# Reshaping a nanobody against a Streptomyces acyl carrier protein

The target is an acyl carrier protein from an unclassified Streptomyces, or possibly one domain of it: MRSPLSVGGGILRILSKVFVTPEKSMSFDELKDIMIAMGIPDSDIRLDASREEAGLDSIAVVELALLLRSERGLQVTEDELAAAGTIGDVAALVAVR

The starting binder is a 120-residue nanobody: QVQLQESGGGLVQPGGSLRLSCAASGLPILLSDMSWYRQAPGKERELVATTSSSSGSTQYADSVKGRFTISRDNAKNTVSLQMNSLKPEDTAVYYCNLRRDLLLNAGDYWGQGTQVTVSS

The site spans two stretches of the target, D33 to I40 and G55 to R72. Both are largely helical and mix nonpolar side chains with acidic ones. The binder starts out touching them with its CDR1 and CDR3 loops. Numbering is sequential along each chain and follows no antibody scheme.

All structures here are computer models, and the effects on binding are predicted from them rather than measured. Each design is made from, and compared with, the best so far, called the template.

## The CDR3 tip and the helix around target E63

The first design carries L103K. Binder L103 rests against target E63 and hydrogen-bonds to it through the backbone. If this substitution is introduced, binding is predicted to weaken. The variant cannot be placed reliably on the target, so contacts offer no explanation, but a positive charge near acidic residues is apparently not enough.

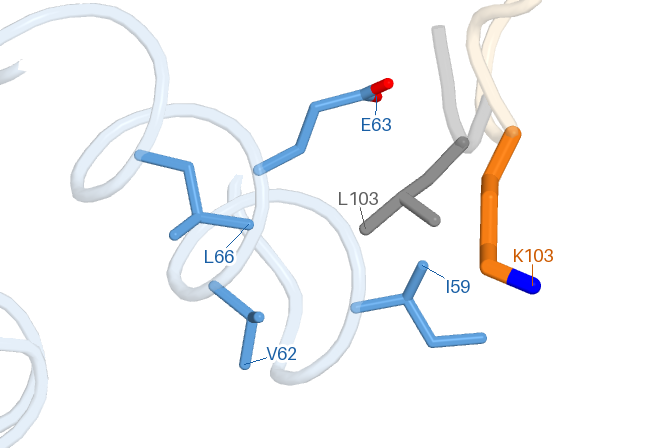
L103K is shown by target I59, V62, E63 and L66, with the old side chain gray, the new one orange and the target's residues blue. Dashes in these pictures mark polar contacts in a single prediction; only those that persist from model to model count as bonds in the text.

What is modeled next is L103H, replacing the same leucine beside target E63, and it appears to enhance binding. H103 keeps the backbone bond, adds a hydrogen bond to target D57 and lies against I59 and A60. Binder L104 gives up target I59 and its own bond to E63, and meets I40. A ring with a polar edge probably suits this partly nonpolar, partly acidic spot. This design becomes the template.

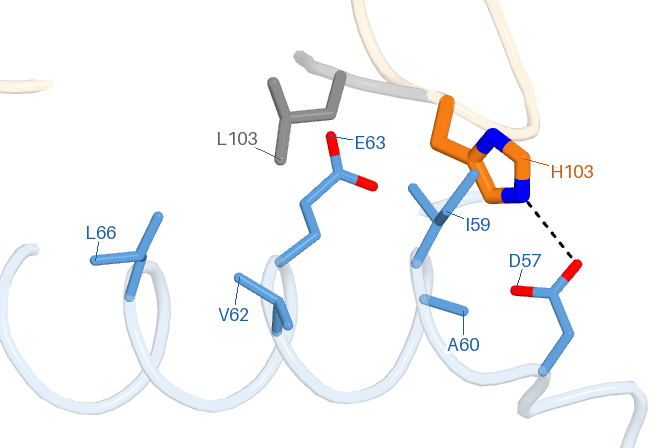
L103H is shown among target D57, I59, A60 and E63.

## Around target A37 and E71

P28L replaces a CDR1 proline that sits on target A37. In its presence, predicted binding appears diminished. No dependable complex emerges, leaving the cause open.

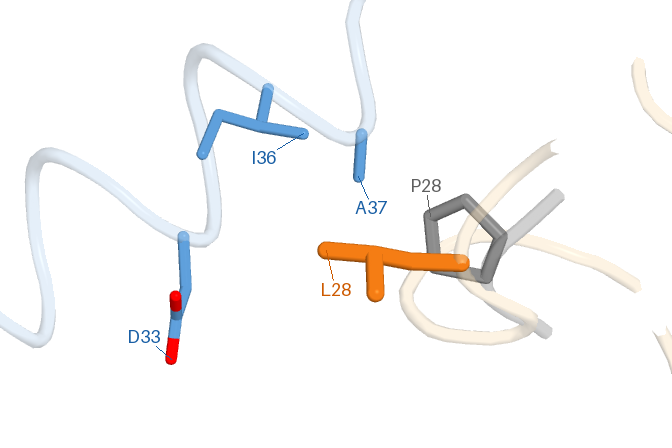
P28L is shown beside target D33, I36 and A37.

The next design combines S53R and S55G in CDR2 with N105Q and A106S in CDR3. Binder S53 grazes target E71, N105 grazes M38 and G39, and the other two have no lasting contact. This variant gains predicted affinity and becomes the template. R53 forms a salt bridge with target E71, while binder H103 settles against target D57 and binder L30 loses target I34. The charge pair is the likeliest reason, though no substitution is tested alone.

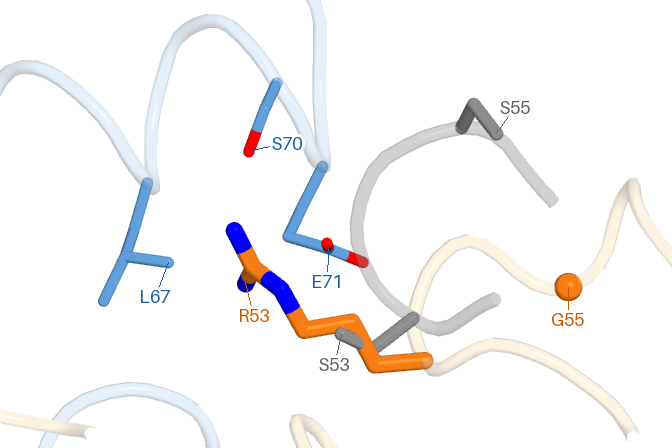
S53R and S55G are shown with target L67, S70 and E71.

R100V removes a CDR3 arginine that hydrogen-bonds to the backbone of target A37. If it is introduced, binding is expected to improve, so it joins the template. V100 has no stable contact with the target, and binder L104 shifts from target A60 to G39. These contacts do not readily explain the gain, but they suggest that the arginine's bond is dispensable.

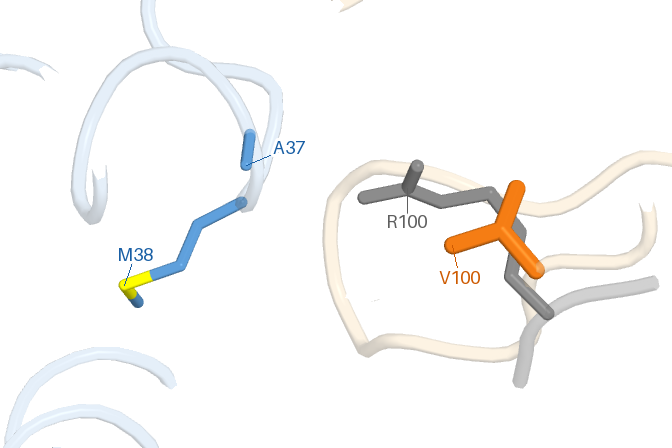
R100V is shown near target A37 and M38.

## Across the three binding loops

L27I, P28D, L30P and S54R come together. Binder L27 skims target I36 and A37, P28 rests on both, L30 touches D33 and I34, and S54 hydrogen-bonds to E71. When modeled, the set appears to impair binding severely, and no trustworthy placement is found. Aspartate near target D33 may be repelled, and a new proline may distort CDR1, but neither effect is isolated.

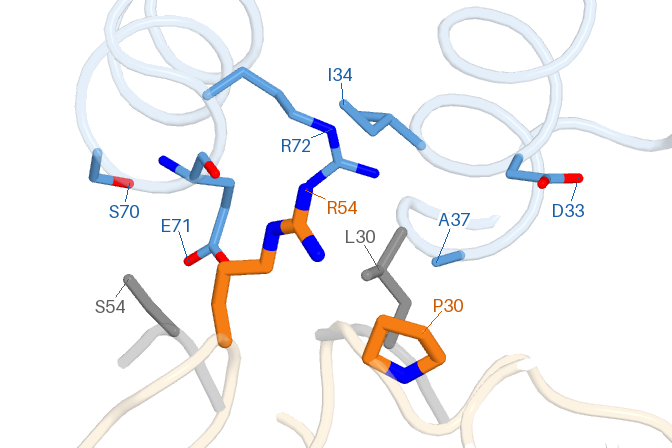
S54R and L30P are overlaid on the template's pose, with target D33, I34, A37 and E71.

Another design joins P28L, R53S, H103L and Q105F. In the template, P28 touches target I36 and A37, R53 pairs with E71, H103 engages D57, I59, A60 and E63, and Q105 brushes A37 through G39. With these substitutions, predicted binding appears greatly diminished. The bound arrangement is uncertain, though removing the partners of both target E71 and D57 is a plausible cause.

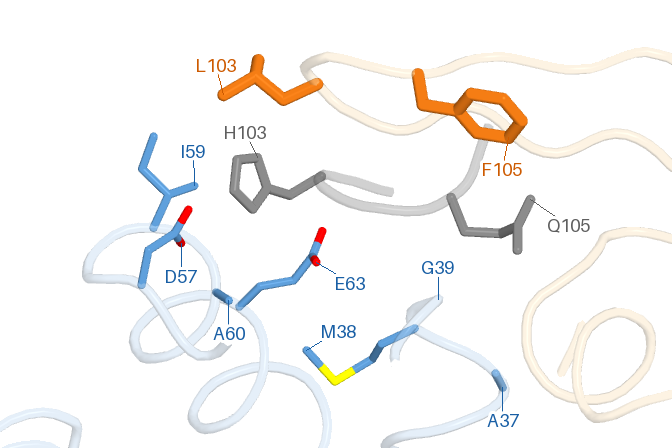
H103L and Q105F are overlaid on the template's pose, with target M38, G39, D57 and E63.

L27S, L31M, S54L and L102I alter all three loops. Binder L27 lies lightly against target I36 and A37, L31 nestles among A37, M38, L67 and E71, S54 bonds to E71, and L102 leans on E63. The variant loses much of its predicted affinity and has no reliable docked position. Leucine cannot replace a serine hydroxyl, and the reshaped nonpolar side chains may fit poorly, but the blame cannot be divided.

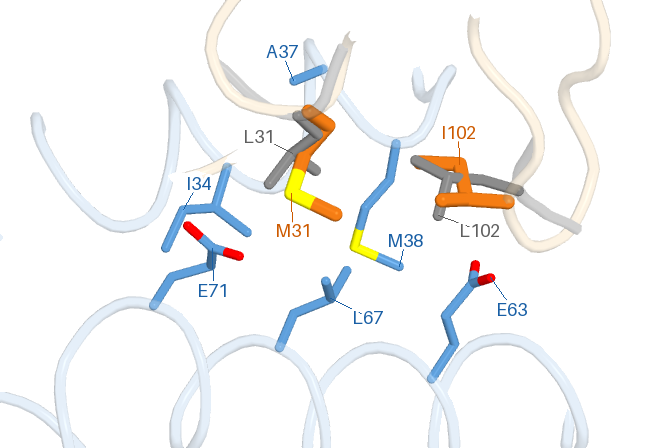
L31M and L102I are superimposed on the template's pose, near target A37, M38, E63 and L67.

H103I replaces the histidine that bonds to target D57 and E63 and covers I59 and A60. If it is introduced, binding is predicted to weaken sharply. I103 holds only target E63, much as the original leucine does. Binder L104 returns from target G39 and I40 to A60 and E63, and binder L31 loses target M38. Nonpolar bulk alone seems a poor substitute for a ring that can bond to D57.

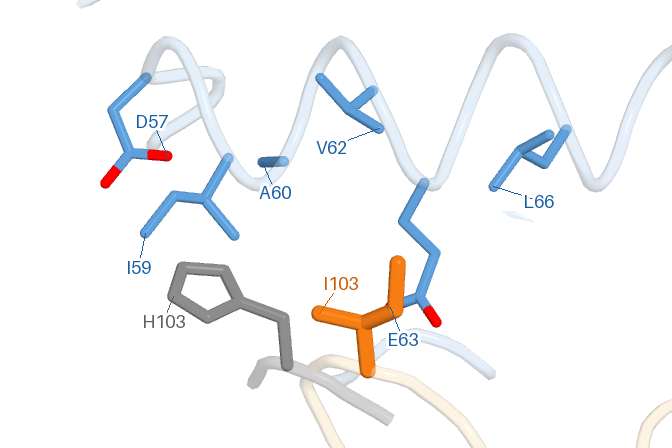
H103I is shown among target D57, I59, A60 and E63.

Next come L31F, R53S, R99Q and H103L. Binder L31 contacts target A37, M38, L67 and E71, R53 bridges to E71, R99 has no steady partner, and H103 spans the patch from D57 to E63. The modeled combination appears to impair binding heavily and yields no credible complex. Once more, the side chains that pair with target E71 and D57 are removed together, which may account for it.

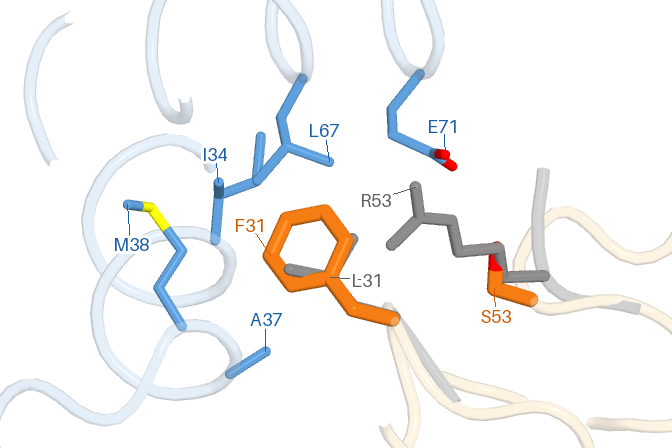
L31F and R53S are laid onto the template's pose, beside target A37, M38, L67 and E71.

## CDR3 and CDR1 around target M38

L102A shortens the leucine lying against target E63. In its presence, computed binding appears much diminished. A102 only brushes target M38 and E63, and binder L31 loses target E71. Binder P28 gains target D33 and binder L104 gains a backbone bond to target M38, without making up the difference. The leucine's bulk probably fills space that supports the interface.

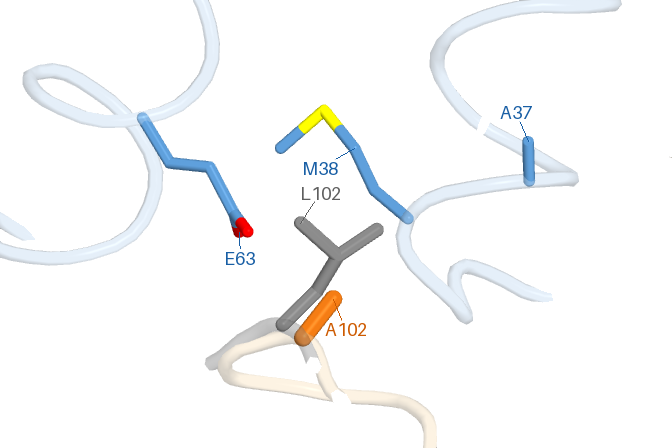
L102A is shown with target A37, M38 and E63.

L27I, P28R, L31N and L104F are tried together. Binder L27 and P28 border target I36 and A37, L31 sits among A37, M38, L67 and E71, and L104 covers G39 and I40. This variant loses a great deal of predicted affinity, and its position on the target is unresolved. Polar asparagine in the largely nonpolar surroundings of position 31 is one possible cause among several.

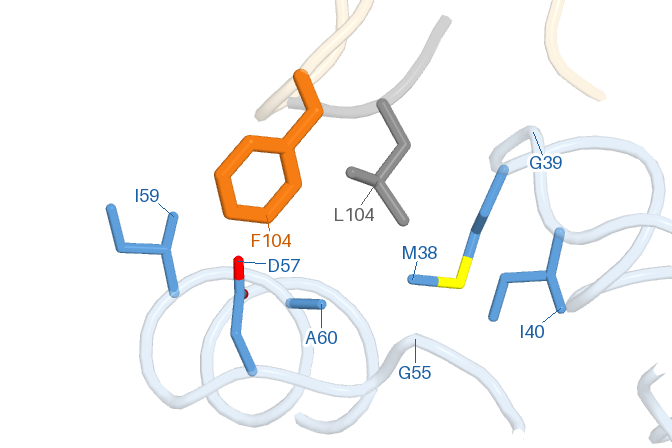
L104F is overlaid on the template's pose, near target G39, I40, D57 and A60.

Another combination is P28L, S52G, D101N and H103Y. Binder P28 rests on target I36 and A37, H103 engages D57, I59, A60 and E63, and binder S52 and D101 make no persistent contact. If these substitutions are introduced, binding is predicted to improve, and all four enter the template. Y103 retains the histidine's hydrogen bonds and lies against target D57, I59 and A60, while L28 also reaches target D33. Removing the charge of binder D101 may help near an acidic surface. No one substitution can take the credit, and P28L alone is unfavorable in an earlier template.

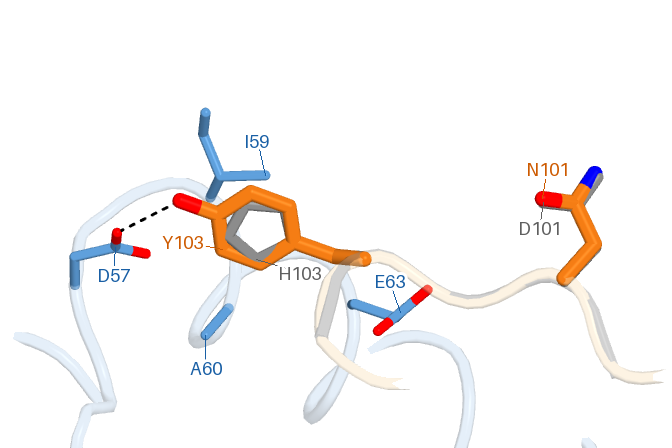
H103Y and D101N are shown with target D57, I59, A60 and E63.

L30M, R53Y, Y103R and L104M each replace a contact residue. Binder L30 touches target D33, I34 and A37, R53 pairs with E71, Y103 occupies the patch from D57 to E63, and L104 meets G39 and I40. As modeled, the set appears to impair binding greatly, leaving no convincing bound structure. Losing both the salt bridge and the ring at 103 may be responsible.

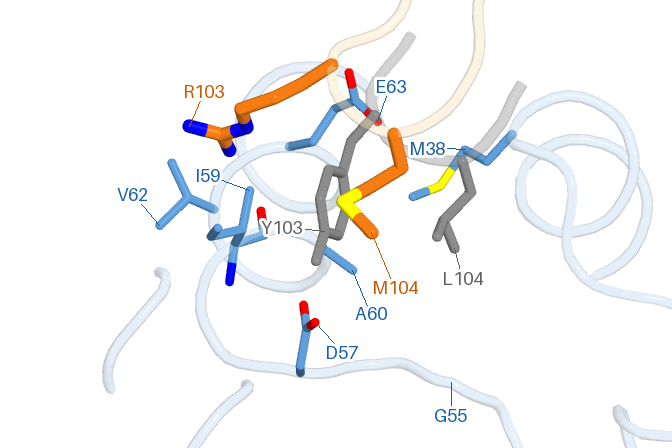
Y103R and L104M are superimposed on the template's pose, with target M38, D57, I59 and E63.

L31F, now alone, enlarges the leucine among target A37, M38, L67 and E71. In its presence, predicted binding appears strongly diminished. F31 trades target M38 for I34, and binder L30 loses target D33. The rigid ring probably fits this space less well and displaces CDR1.

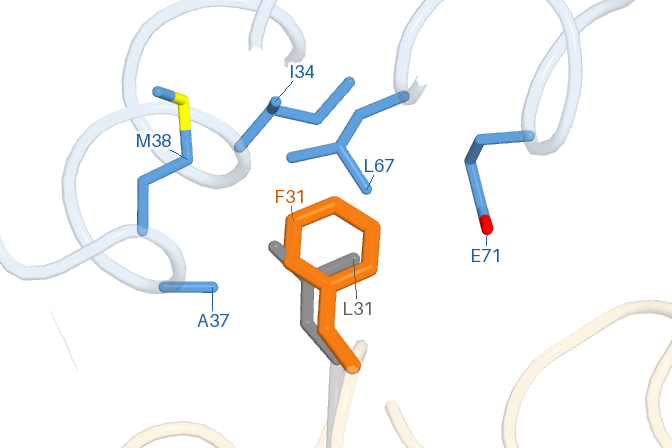
L31F is shown among target I34, A37, M38, L67 and E71.

Q105F replaces a glutamine that touches target G39 and shares a backbone-to-backbone hydrogen bond with M38. The variant loses substantial predicted affinity and cannot be positioned with confidence. A bulky ring might disturb the loop's close approach, but there are no contacts to confirm this.

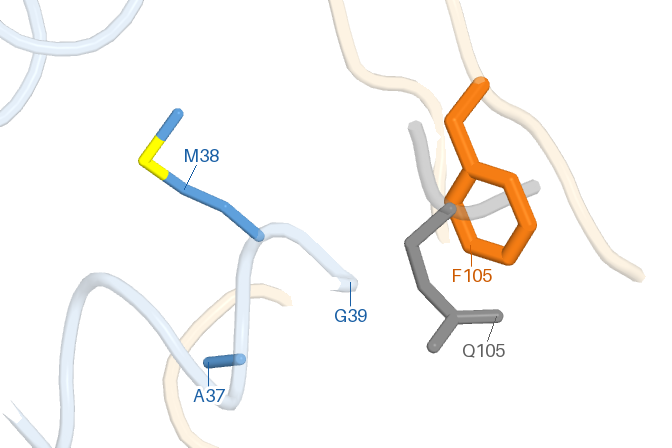
Q105F is laid onto the template's pose, beside target A37, M38 and G39.

## The whole interface

The best design is the template that includes P28L, S52G, D101N and H103Y: QVQLQESGGGLVQPGGSLRLSCAASGLLILLSDMSWYRQAPGKERELVATTGRSGGSTQYADSVKGRFTISRDNAKNTVSLQMNSLKPEDTAVYYCNLRVNLYLQSGDYWGQGTQVTVSS

It also carries S53R, S55G, R100V, N105Q and A106S. It is predicted to bind far better than the starting nanobody, although confidence in its modeled interface is only moderate.

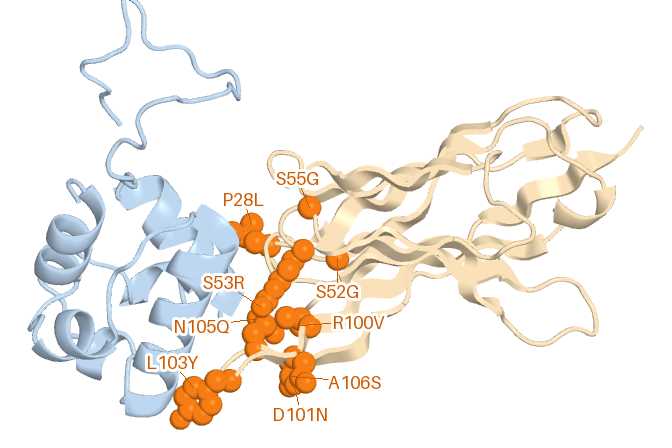
The final complex shows the target in pale blue and the binder in pale orange, with side chains that differ from the start as orange spheres.

The predictions favor a hydrogen-bonding ring, histidine or tyrosine, at binder position 103, where it can reach target D57 and cover I59 and A60 while its backbone holds E63. They favor leucine at 31, between target A37 and L67, and at 102, against target E63. With support only from combined substitutions, they also favor binder R53 and S54 as polar partners for target E71, and leucines at 30 and 104 along the target's D33 to I40 stretch. Valine is preferred to arginine at 100, and leucine at 28 appears acceptable only in some contexts.

They disfavor lysine or a purely aliphatic side chain at 103, alanine at 102, and phenylalanine at 31 or 105. Replacing several established contact residues at once usually fares poorly too.